# Mutations in a minibinder designed against a PadR family transcriptional regulator

Target, a PadR family transcriptional regulator: MGMGTEKRRGGLRYWILNLLYEKNLNGAKIMDEMEKQTMGWWRPSPGSVYPMLESMVEDGLITRLKDGKYDLTAKGKSTLETTGMRFGRTPRTVEGILGEISGFLSLLEDTVDSEIEKNERIRDQLEKLSERMLNLSRKF

Starting minibinder: PSVAERRFRRLLRALRRDSPIAYRFFMDFFIDNFLPRFRRRRRGRTREERAEIRAAFMAAAVHALASYIERFLRRSGGGSRRLRAALARYRRQ

Structure prediction before any mutation:
């Protein structure tokens, strides 16, 4: 959910993962931290945060603990750490690059799920990327 | 451009250079969530009030970005020397 008010949910999901990386938080504390980090300029509503948290649980990124706090799963940690990897001057590994691709795909999926504009150019680009990935897989 | 705005752009450039993905996620958050609050607060305001709101917004924006970069650096095993230096420069102010 979140379609009518937030078009790009990947940034918000990533921000939540960032918060939970440092410590376990419940939904109220997540909202408090977001407000604090923006000096009071932005506090997400419960109507946007709790559905987002439920979606993240369903996607296996976070888990709900018995005390009502959320914690990162291994997938959530991997997603966050892969997305945060340096693209600096050191050589990249195939595994690292695939992790980055996976992160961008997750962002794209979140964007598409929120609002989809019919666009044949986008569809064509996705189909071409899919073909390239298939060709790459055949080399292994 | 204000001091906060210059600091914001400087940190953004450093982040983009160090991790385009982390930059993209910050910008998605900023555009979708933070920027609309700025636009809402400016409606119906005088020119001088809008200038004050912009100054406060830019201070908050650079604070949010600096906090974001700090967390990014803690989990990424160091990040680039340039990004770390840019954050340190901001923190000294």
């Amino acid at each position: 959910m979140g379609m009518g008010t937030e078009k790009r949910r990947g940034g918000l999901r990533y921000w939540i993962l960032n918060l939970l990386y440092e410590k376990n938080l419940n939904g109220a504390k997540i909202m408090d931290e977001m407000e604090k980090q923006t000096m009071g300029w932005w506090r997400p509503s419960p109507g946007s945060v709790y559905p987002m948290l439920e979606s993240m649980v369903e996607d296996g990124l976070i888990t709900r603990l018995k005390d009502g706090k959320y914690d990162l799963t291994a997938k959530g940690k991997s997603t966050l750490e892969t997305t945060g990897m340096r693209f600096g001057r050191t050589p990249r590994t195939v595994e690292g690059i695939l992790g980055e691709i996976s992160g961008f795909l997750s962002l794209l999926e979140d964007t598409v799920d929120s609002e989809i504009e019919k666009n044949e150019r986008i569809r064509d680009q996705l189909e071409k990327l899919s073909e390239r990935m298939l060709n790459l897989s055949r080399k292994f | 451009p204000s001091v906060a705005e210059r600091r914001f752009r400087r940190l953004l450039r450093a982040l983009r250079r160090d991790s385009p993905i982390a930059y993209r996620f910050f910008m998605d958050f900023f555009i979708d969530n933070f920027l609309p609050r700025f636009r809402r607060r400016r409606r119906g305001r005088t020119r001088e009030e809008r200038a004050e709101i912009r100054a406060a917004f830019m201070a908050a924006a650079v604070h949010a970005l600096a906090s974001y970069i700090e967390r990014f650096l803690r989990r990424s095993g160091g990040g680039s020397r340039r990004l770390r230096a840019a954050l340190a420069r901001y923190r000294r102010q």

All structures and binding effects described here were predicted by computation, and none was measured.

Round 1. Histidine 63, in binder helix 3, was mutated to arginine. The histidine had packed against target Gln37 and Met39. Against the target, the variant was predicted to perform worse than the parent sequence, here the starting design, and was discarded. It could not be placed reliably on the target, so no contacts were available to explain the loss.

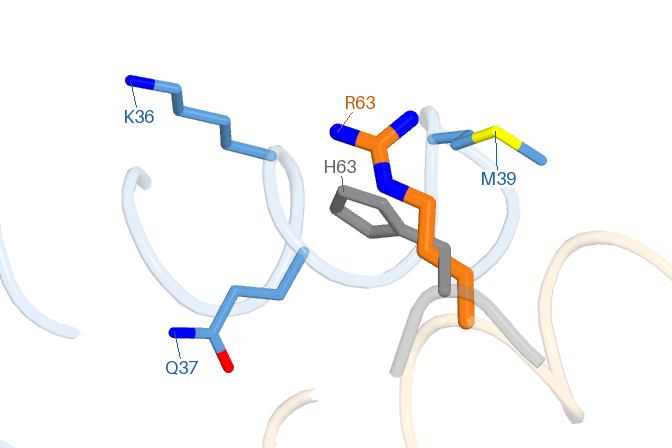
Histidine 63 to arginine near target Lys36, Gln37 and Met39, with the old side chain gray, the new one orange and target residues blue. Throughout, dashed lines are the polar contacts of just the one model drawn; the text goes by what most predictions agree on, which may be fewer bonds.

Round 2. Arginine 75 in helix 3, which hydrogen-bonded to target Tyr14 and Asn18 and lay against Tyr21 and Leu80, was mutated to threonine. The modelled complex seemed about as tightly bound, and the parent was kept. Threonine preserved these contacts except the bond to Tyr14, while binder Phe29 lost target Gly11. The long, charged side chain was apparently dispensable.

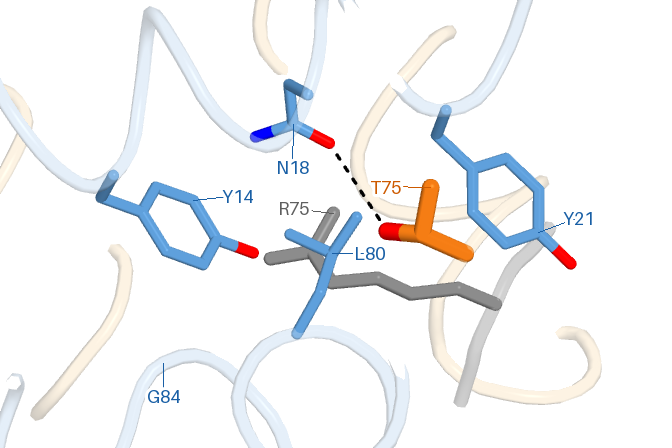
Arginine 75 to threonine, with target Tyr14, Asn18, Tyr21, Leu80 and Gly84.

Round 3. Aspartate 18 in helix 1 was mutated to valine. It had formed a salt bridge with target Arg86 and a backbone hydrogen bond with Phe87. Predicted affinity stayed roughly where it was, and the parent stood. Valine exchanged those interactions for packing on Phe87, and binder Phe72 lost target Gly84. The new nonpolar contact may have offset the losses.

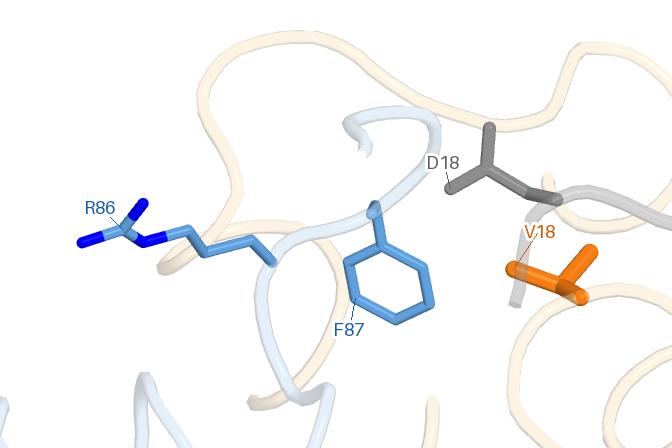
Aspartate 18 to valine, with target Arg86 and Phe87.

Round 4. Aspartate 32 was mutated to asparagine, arginine 71 to lysine and serine 80 to lysine. Asp32 in helix 2 had contacted target Arg8, Arg71 in helix 3 had contacted target Glu22, and the loop residue Ser80 had grazed target Arg86. The result was a worse predicted binder, which was dropped. Its placement was uncertain. Removing negative charge and adding positive charge near target arginines may have hurt, but the mutations were not separated.

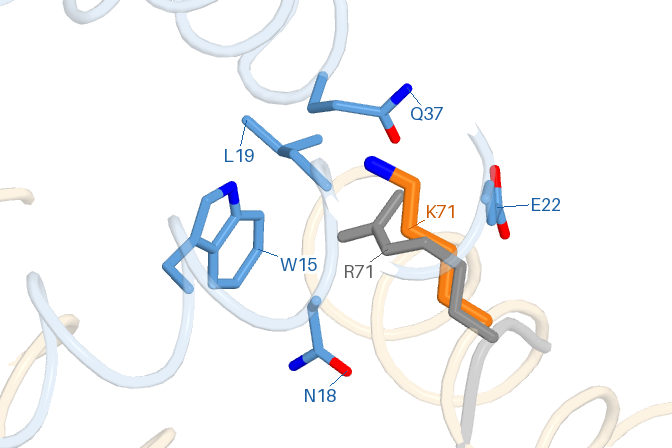
Arginine 71 to lysine, laid onto the parent pose near target Asn18, Leu19 and Glu22.

Round 5. Isoleucine 21 was mutated to leucine, phenylalanine 34 to tyrosine and alanine 56 to valine. In helix 2, Ile21 had rested on target Thr83, and Phe34 on target Thr38 and Trp41; Ala56 in helix 3 had only brushed that tryptophan. Grafting these onto the parent loosened its predicted grip, and they were discarded. Modest as the substitutions were, no dependable binding arrangement emerged, and the cause remained unresolved.

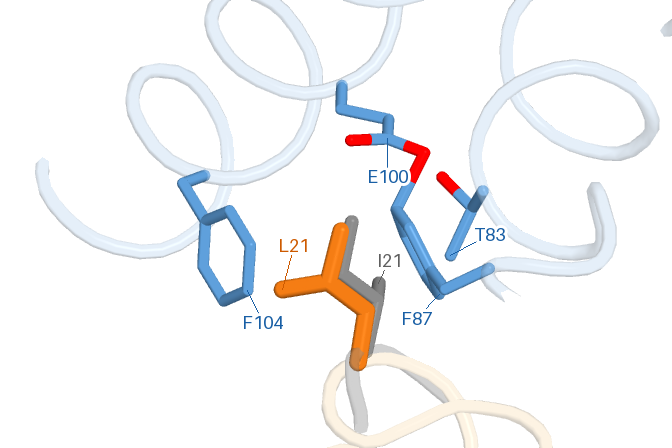
Isoleucine 21 to leucine, laid onto the parent pose near target Thr83, Phe87, Glu100 and Phe104.

Round 6. Phenylalanine 25 was mutated to methionine, asparagine 33 to tryptophan and alanine 64 to arginine. Phe25 in helix 2 had covered target Gly10, Gly11, Tyr14 and Thr83; Asn33, further along, had met target Trp42; and Ala64 in helix 3 had met target Thr38. The modelled interaction was weaker than that of the parent, which was retained. The variant lacked a trustworthy pose. Crowding by the two enlarged side chains, or loss of a flat ring over the glycines, could have contributed.

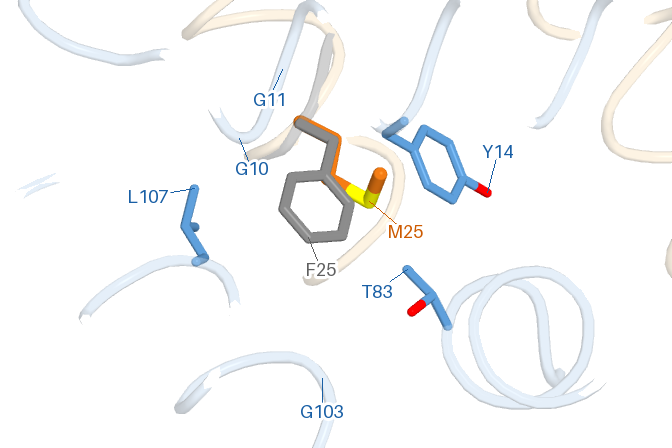
Phenylalanine 25 to methionine, laid onto the parent pose near target Gly10, Gly11, Tyr14 and Thr83.

Round 7. Phenylalanine 34, which lay against target Thr38 and Trp41, was mutated to leucine. The variant was predicted to perform on par with the parent and was not adopted. Leucine kept Thr38 and gave up Trp41, suggesting that a smaller hydrophobic side chain sufficed here.

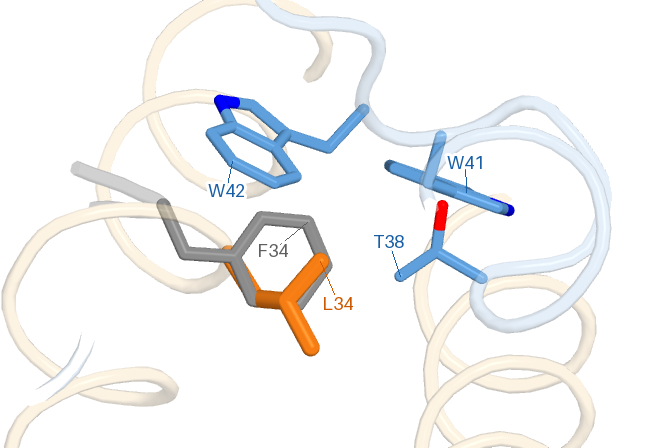
Phenylalanine 34 to leucine, with target Thr38, Trp41 and Trp42.

Round 8. Phenylalanine 26 in helix 2, which packed against target Trp15, was mutated to arginine. The computed complex seemed more loosely bound, and the mutation was rejected. The binder's position became uncertain. A charged group probably substituted poorly for a hydrophobic ring beside the tryptophan, although an effect on the binder's own fold was also possible.

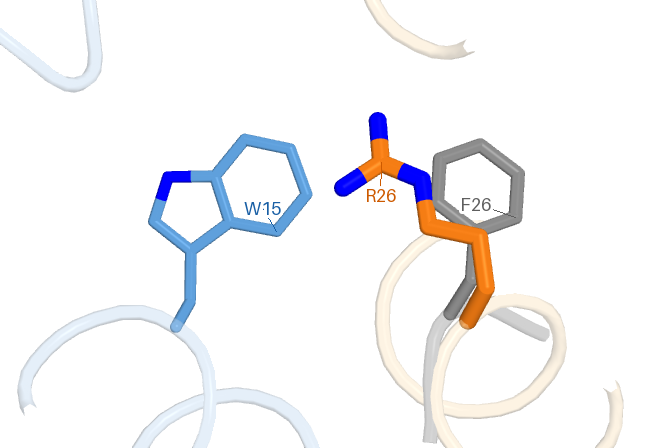
Phenylalanine 26 to arginine, laid onto the parent pose beside target Trp15.

Round 9. Phenylalanine 34 to leucine was combined with two helix 3 mutations, serine 67 to valine and arginine 71 to phenylalanine. The old residues had touched target Thr38 and Trp41, Gln37, and Glu22, respectively. Predicted affinity rose, and this variant became the parent sequence. Leu34 kept Thr38, Val67 kept Gln37, and Phe71 spread across Asn18, Leu19 and Glu22. Binder Ser19 also gained a hydrogen bond to the backbone of target Met85. Since Leu34 alone had been neutral, added nonpolar surface on helix 3 was a plausible cause, though neither mutation there was isolated.

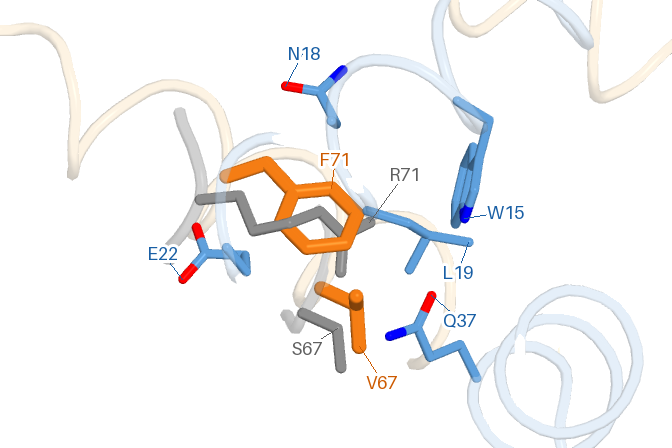
Arginine 71 to phenylalanine and serine 67 to valine, with target Trp15, Asn18, Leu19, Glu22 and Gln37.

Round 10. Arginine 75, still bonded to target Tyr14 and Asn18 and resting on Tyr21 and Leu80, was mutated to threonine in the new parent. This gave a far better predicted binder, which became the parent in turn. The pose shifted, and Thr75 lay against target Leu80 and Glu81 with a backbone hydrogen bond to Met85. Binder Ser19 moved its bond from target Met85 to the Phe87 backbone. Binder Ala22 and Phe25 also closed on Phe87, with Phe25 leaving target Tyr14 and Thr83. Given the neutral result in round 2, the shorter side chain seemingly allowed a better seating only alongside the round 9 mutations.

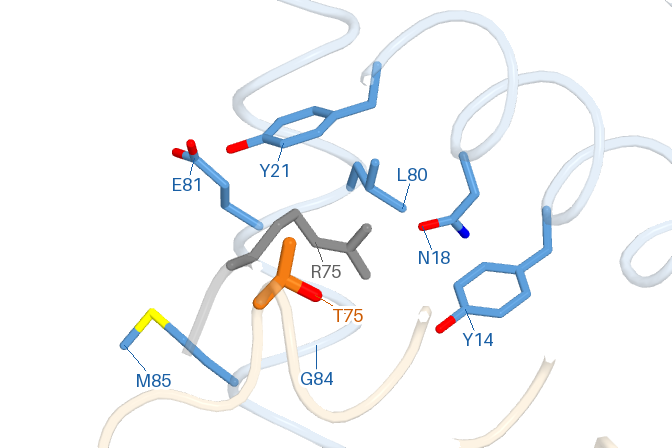
Arginine 75 to threonine, with target Tyr14, Asn18, Tyr21, Leu80, Glu81 and Met85.

Round 11. Alanine 22 in helix 2 was mutated to methionine, leucine 34 to tyrosine and histidine 63 to methionine. They had contacted target Phe87, Thr38, and Gln37 and Met39, respectively. Grafting them onto the parent greatly loosened its predicted grip, and none was kept. No credible pose was found. Methionine may have crowded Phe87, and Tyr34 had also been part of the weaker round 5 variant, but neither could be singled out.

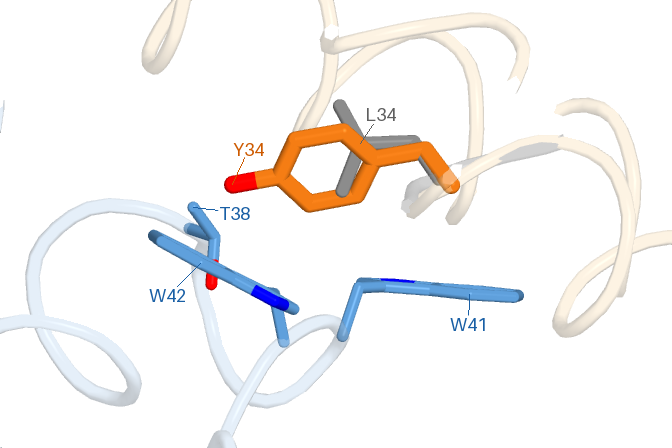
Leucine 34 to tyrosine, laid onto the parent pose near target Thr38, Trp41 and Trp42.

Round 12. Serine 76, in the loop after helix 3 and in light contact with target Gly84, Met85 and Gly88, was mutated to valine. The modelled interaction was much weaker than that of the parent, which stayed in place. Valine made no persistent target contact. Binder Thr75 lost its backbone bond to target Met85, and binder Asp32 its salt bridge with target Arg8. A β-branched residue may have disfavored the backbone shape needed at the helix end.

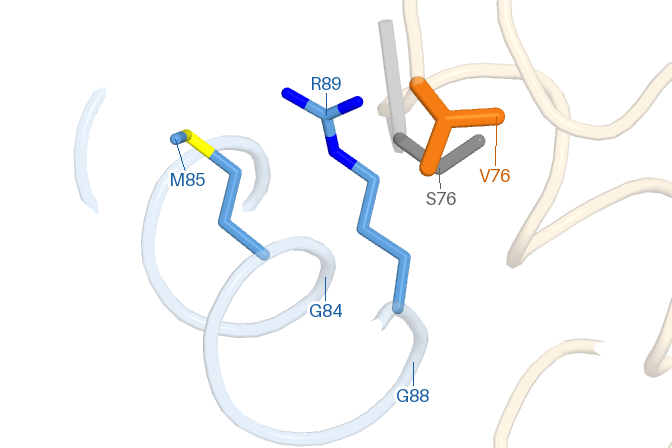
Serine 76 to valine, with target Gly84, Met85, Gly88 and Arg89.

Round 13. Arginine 41 was mutated to leucine, phenylalanine 57 to leucine and histidine 63 to isoleucine. Arg41 in helix 2 and Phe57 in helix 3 had both pressed on target Trp41, and His63 on target Gln37 and Met39. The variant was predicted to perform far worse than the parent and was dropped. It could not be positioned with confidence. Shrinking two partners of Trp41 at once was a possible cause, inseparable from the change at position 63.

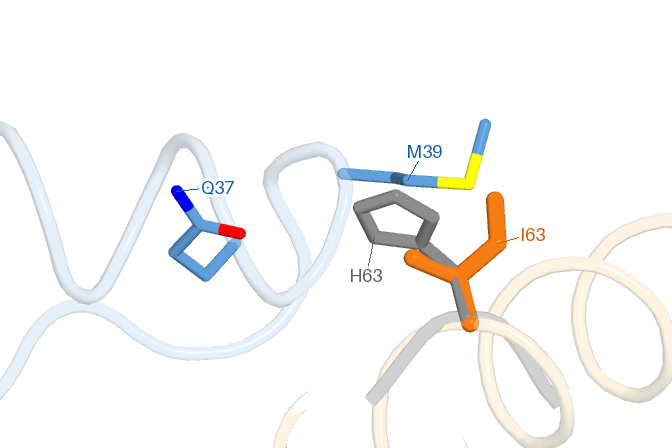
Histidine 63 to isoleucine, laid onto the parent pose near target Gln37 and Met39.

Round 14. Arginine 74 in helix 3 was mutated to threonine. It had formed a salt bridge with target Glu22, hydrogen-bonded to the Asn18 backbone and lain against Tyr21. The modelled complex seemed far more loosely bound, so arginine was retained. Threonine reached only Tyr21, and the pose shifted. Despite new packing on target Tyr14, Trp15 and Tyr21, binder Ser19 and Ala22 lost target Phe87, and binder Asp32 lost its bridge to target Arg8. The arginine's reach and charge probably anchored the whole arrangement.

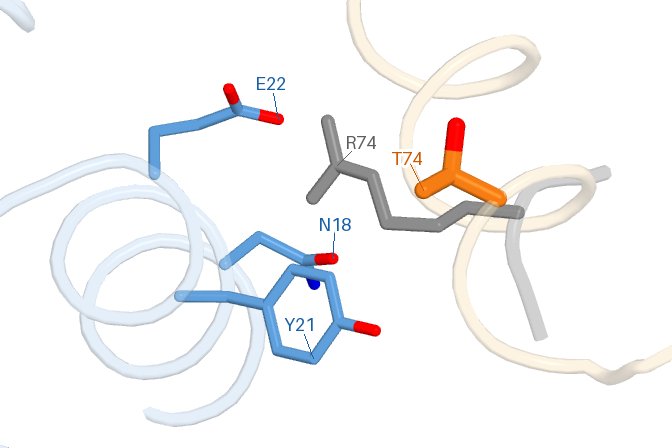
Arginine 74 to threonine, with target Asn18, Tyr21 and Glu22.

Round 15. Phenylalanine 38 in helix 2, which only skimmed target Trp41, was mutated to leucine. Predicted affinity fell sharply, and the parent was kept. Leucine did pack on Trp41, and binder Tyr68 gained target Trp15. However, binder Asn33 lost its hydrogen bond to target Trp42, and binder Arg37 lost both Trp42 and its bond to the Trp41 backbone. The phenylalanine may have mattered chiefly by positioning its neighbors.

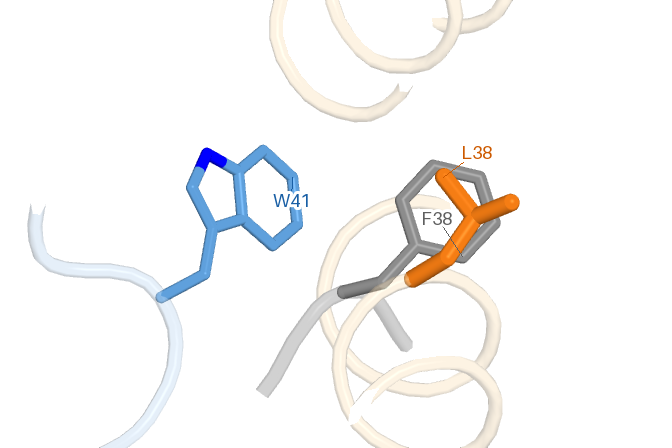
Phenylalanine 38 to leucine, with target Trp41.

Round 16. Arginine 37 was mutated to glutamine, histidine 63 to arginine and tyrosine 68 to phenylalanine. Arg37 in helix 2 had touched target Trp41 and Trp42 and bonded to the Trp41 backbone. In helix 3, His63 had touched target Gln37 and Met39, and Tyr68 target Tyr14. The result was a better predicted binder, adopted as the parent sequence. Binder Gln37 kept only the packing on Trp41, Arg63 kept the histidine's partners, and Phe68 contacted Tyr14, Trp15 and Phe87. Binder Phe25 regained target Gly10, Gly11 and Tyr14, while Phe72 lost target Gly88 and Thr75 its bond to target Met85. Removing the hydroxyl may have let residue 68 settle among the target's rings, but this was not tested alone. Arg63, unfavorable in round 1, was at least tolerated here.

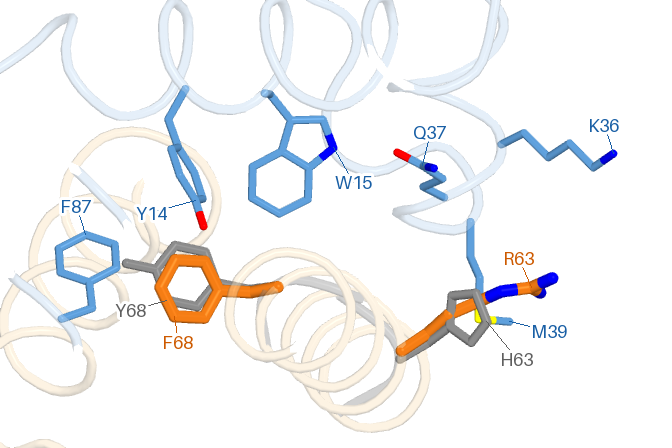
Histidine 63 to arginine and tyrosine 68 to phenylalanine, with target Tyr14, Trp15, Gln37, Met39 and Phe87.

Round 17. Proline 20 was mutated to valine, alanine 64 to glutamate and arginine 82 to glutamate. Pro20 in helix 2 had rested on target Thr90, Ala64 had lightly touched target Trp15, Gln37 and Thr38, and Arg82 in helix 4 had no lasting target contact. Grafting these onto the parent severely loosened its predicted grip, and they were discarded. No reliable pose remained. As in round 6, a large charged residue at position 64 may have lacked room, though other mutations accompanied it both times.

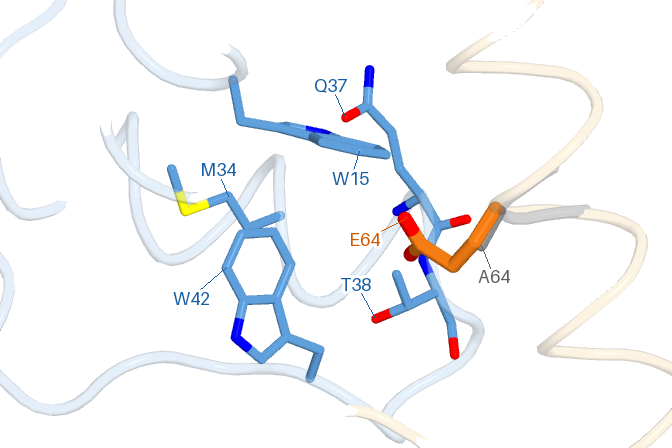
Alanine 64 to glutamate, laid onto the parent pose near target Trp15, Met34, Gln37, Thr38 and Trp42.

Round 18. Phenylalanine 57, a partner of target Trp41, was mutated to tyrosine. The modelled interaction roughly matched that of the parent, which was retained. Tyrosine packed on the same tryptophan, although binder Leu34 lost target Thr38 and Trp42. Either ring appeared adequate.

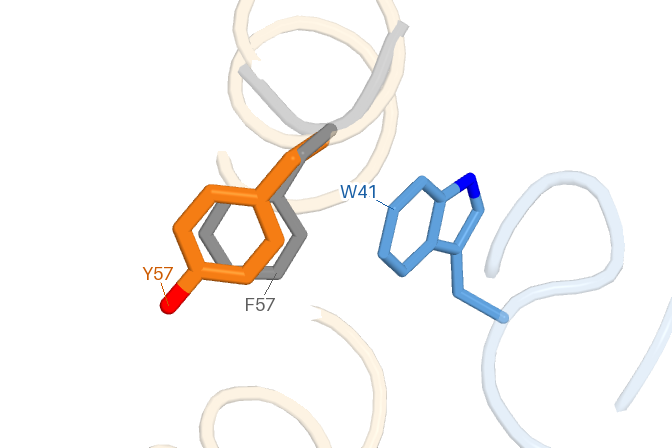
Phenylalanine 57 to tyrosine, with target Trp41.

Round 19. Phenylalanine 72 in helix 3, which packed against target Phe87, was mutated to glutamate. The variant was predicted to perform worse than the parent and was rejected. Glutamate hydrogen-bonded to target Tyr14 and the pose shifted. Binder Ser19 and Ala22 lost target Phe87, and binder Phe29 moved from target Gly11 to Thr38. New contacts from binder Arg41 and Thr75 evidently did not compensate for opening the nonpolar enclosure around Phe87.

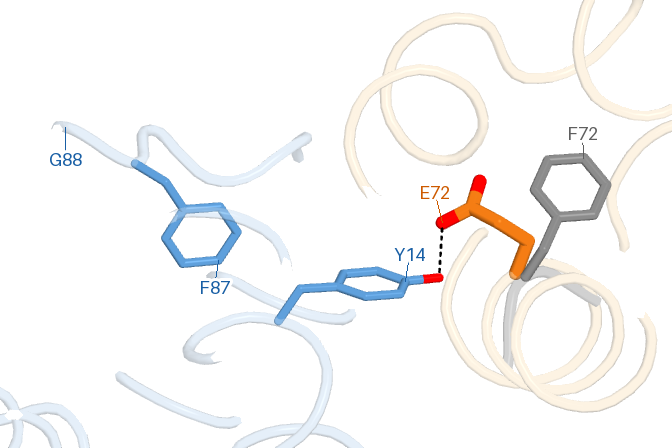
Phenylalanine 72 to glutamate, with target Tyr14, Phe87 and Gly88.

The best design was the round 16 variant, carrying Leu34, Gln37, Arg63, Val67, Phe68, Phe71 and Thr75. Its interface was modelled with confidence, and it was predicted to bind far better than the starting design.

Final minibinder: PSVAERRFRRLLRALRRDSPIAYRFFMDFFIDNLLPQFRRRRRGRTREERAEIRAAFMAAAVRALAVFIEFFLRTSGGGSRRLRAALARYRRQ

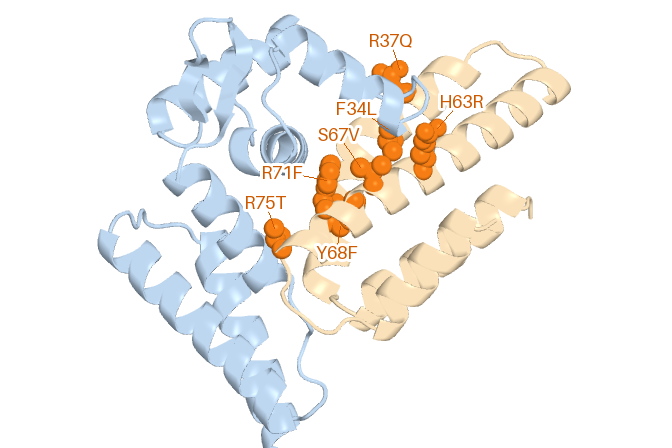
The final complex, with the target pale blue, the binder pale orange and side chains that differ from the start as orange spheres.

Overall, the predictions favored a largely hydrophobic face on binder helices 2 and 3. Binder Phe25, Phe29, Val67, Phe68 and Phe71 covered the target patch around Gly11, Tyr14 and Trp15. Target Phe87 was enclosed by binder Ile21, Ala22, Phe25, Phe68 and Phe72, with binder Ser19 bonding to its backbone. Around target Trp41 and Trp42, the models accepted leucine or phenylalanine at binder position 34 and either phenylalanine or tyrosine at 57, with Asn33 and Arg41 supplying hydrogen bonds. At the edges, they favored binder Arg74 opposite target Glu22, kept binder Asp32 opposite target Arg8, and preferred a short threonine at 75 once the round 9 mutations were present.

The predictions disfavored charge in place of binder Phe26 or Phe72, threonine at 74, leucine at 38 and valine at 76, even though the last two replaced residues with little direct contact. Tyrosine at 34 and large residues at 22 or 64 were suspect, on the weaker evidence of combined mutations. At positions 63 and 75, the favored side chain depended on the rest of the binder.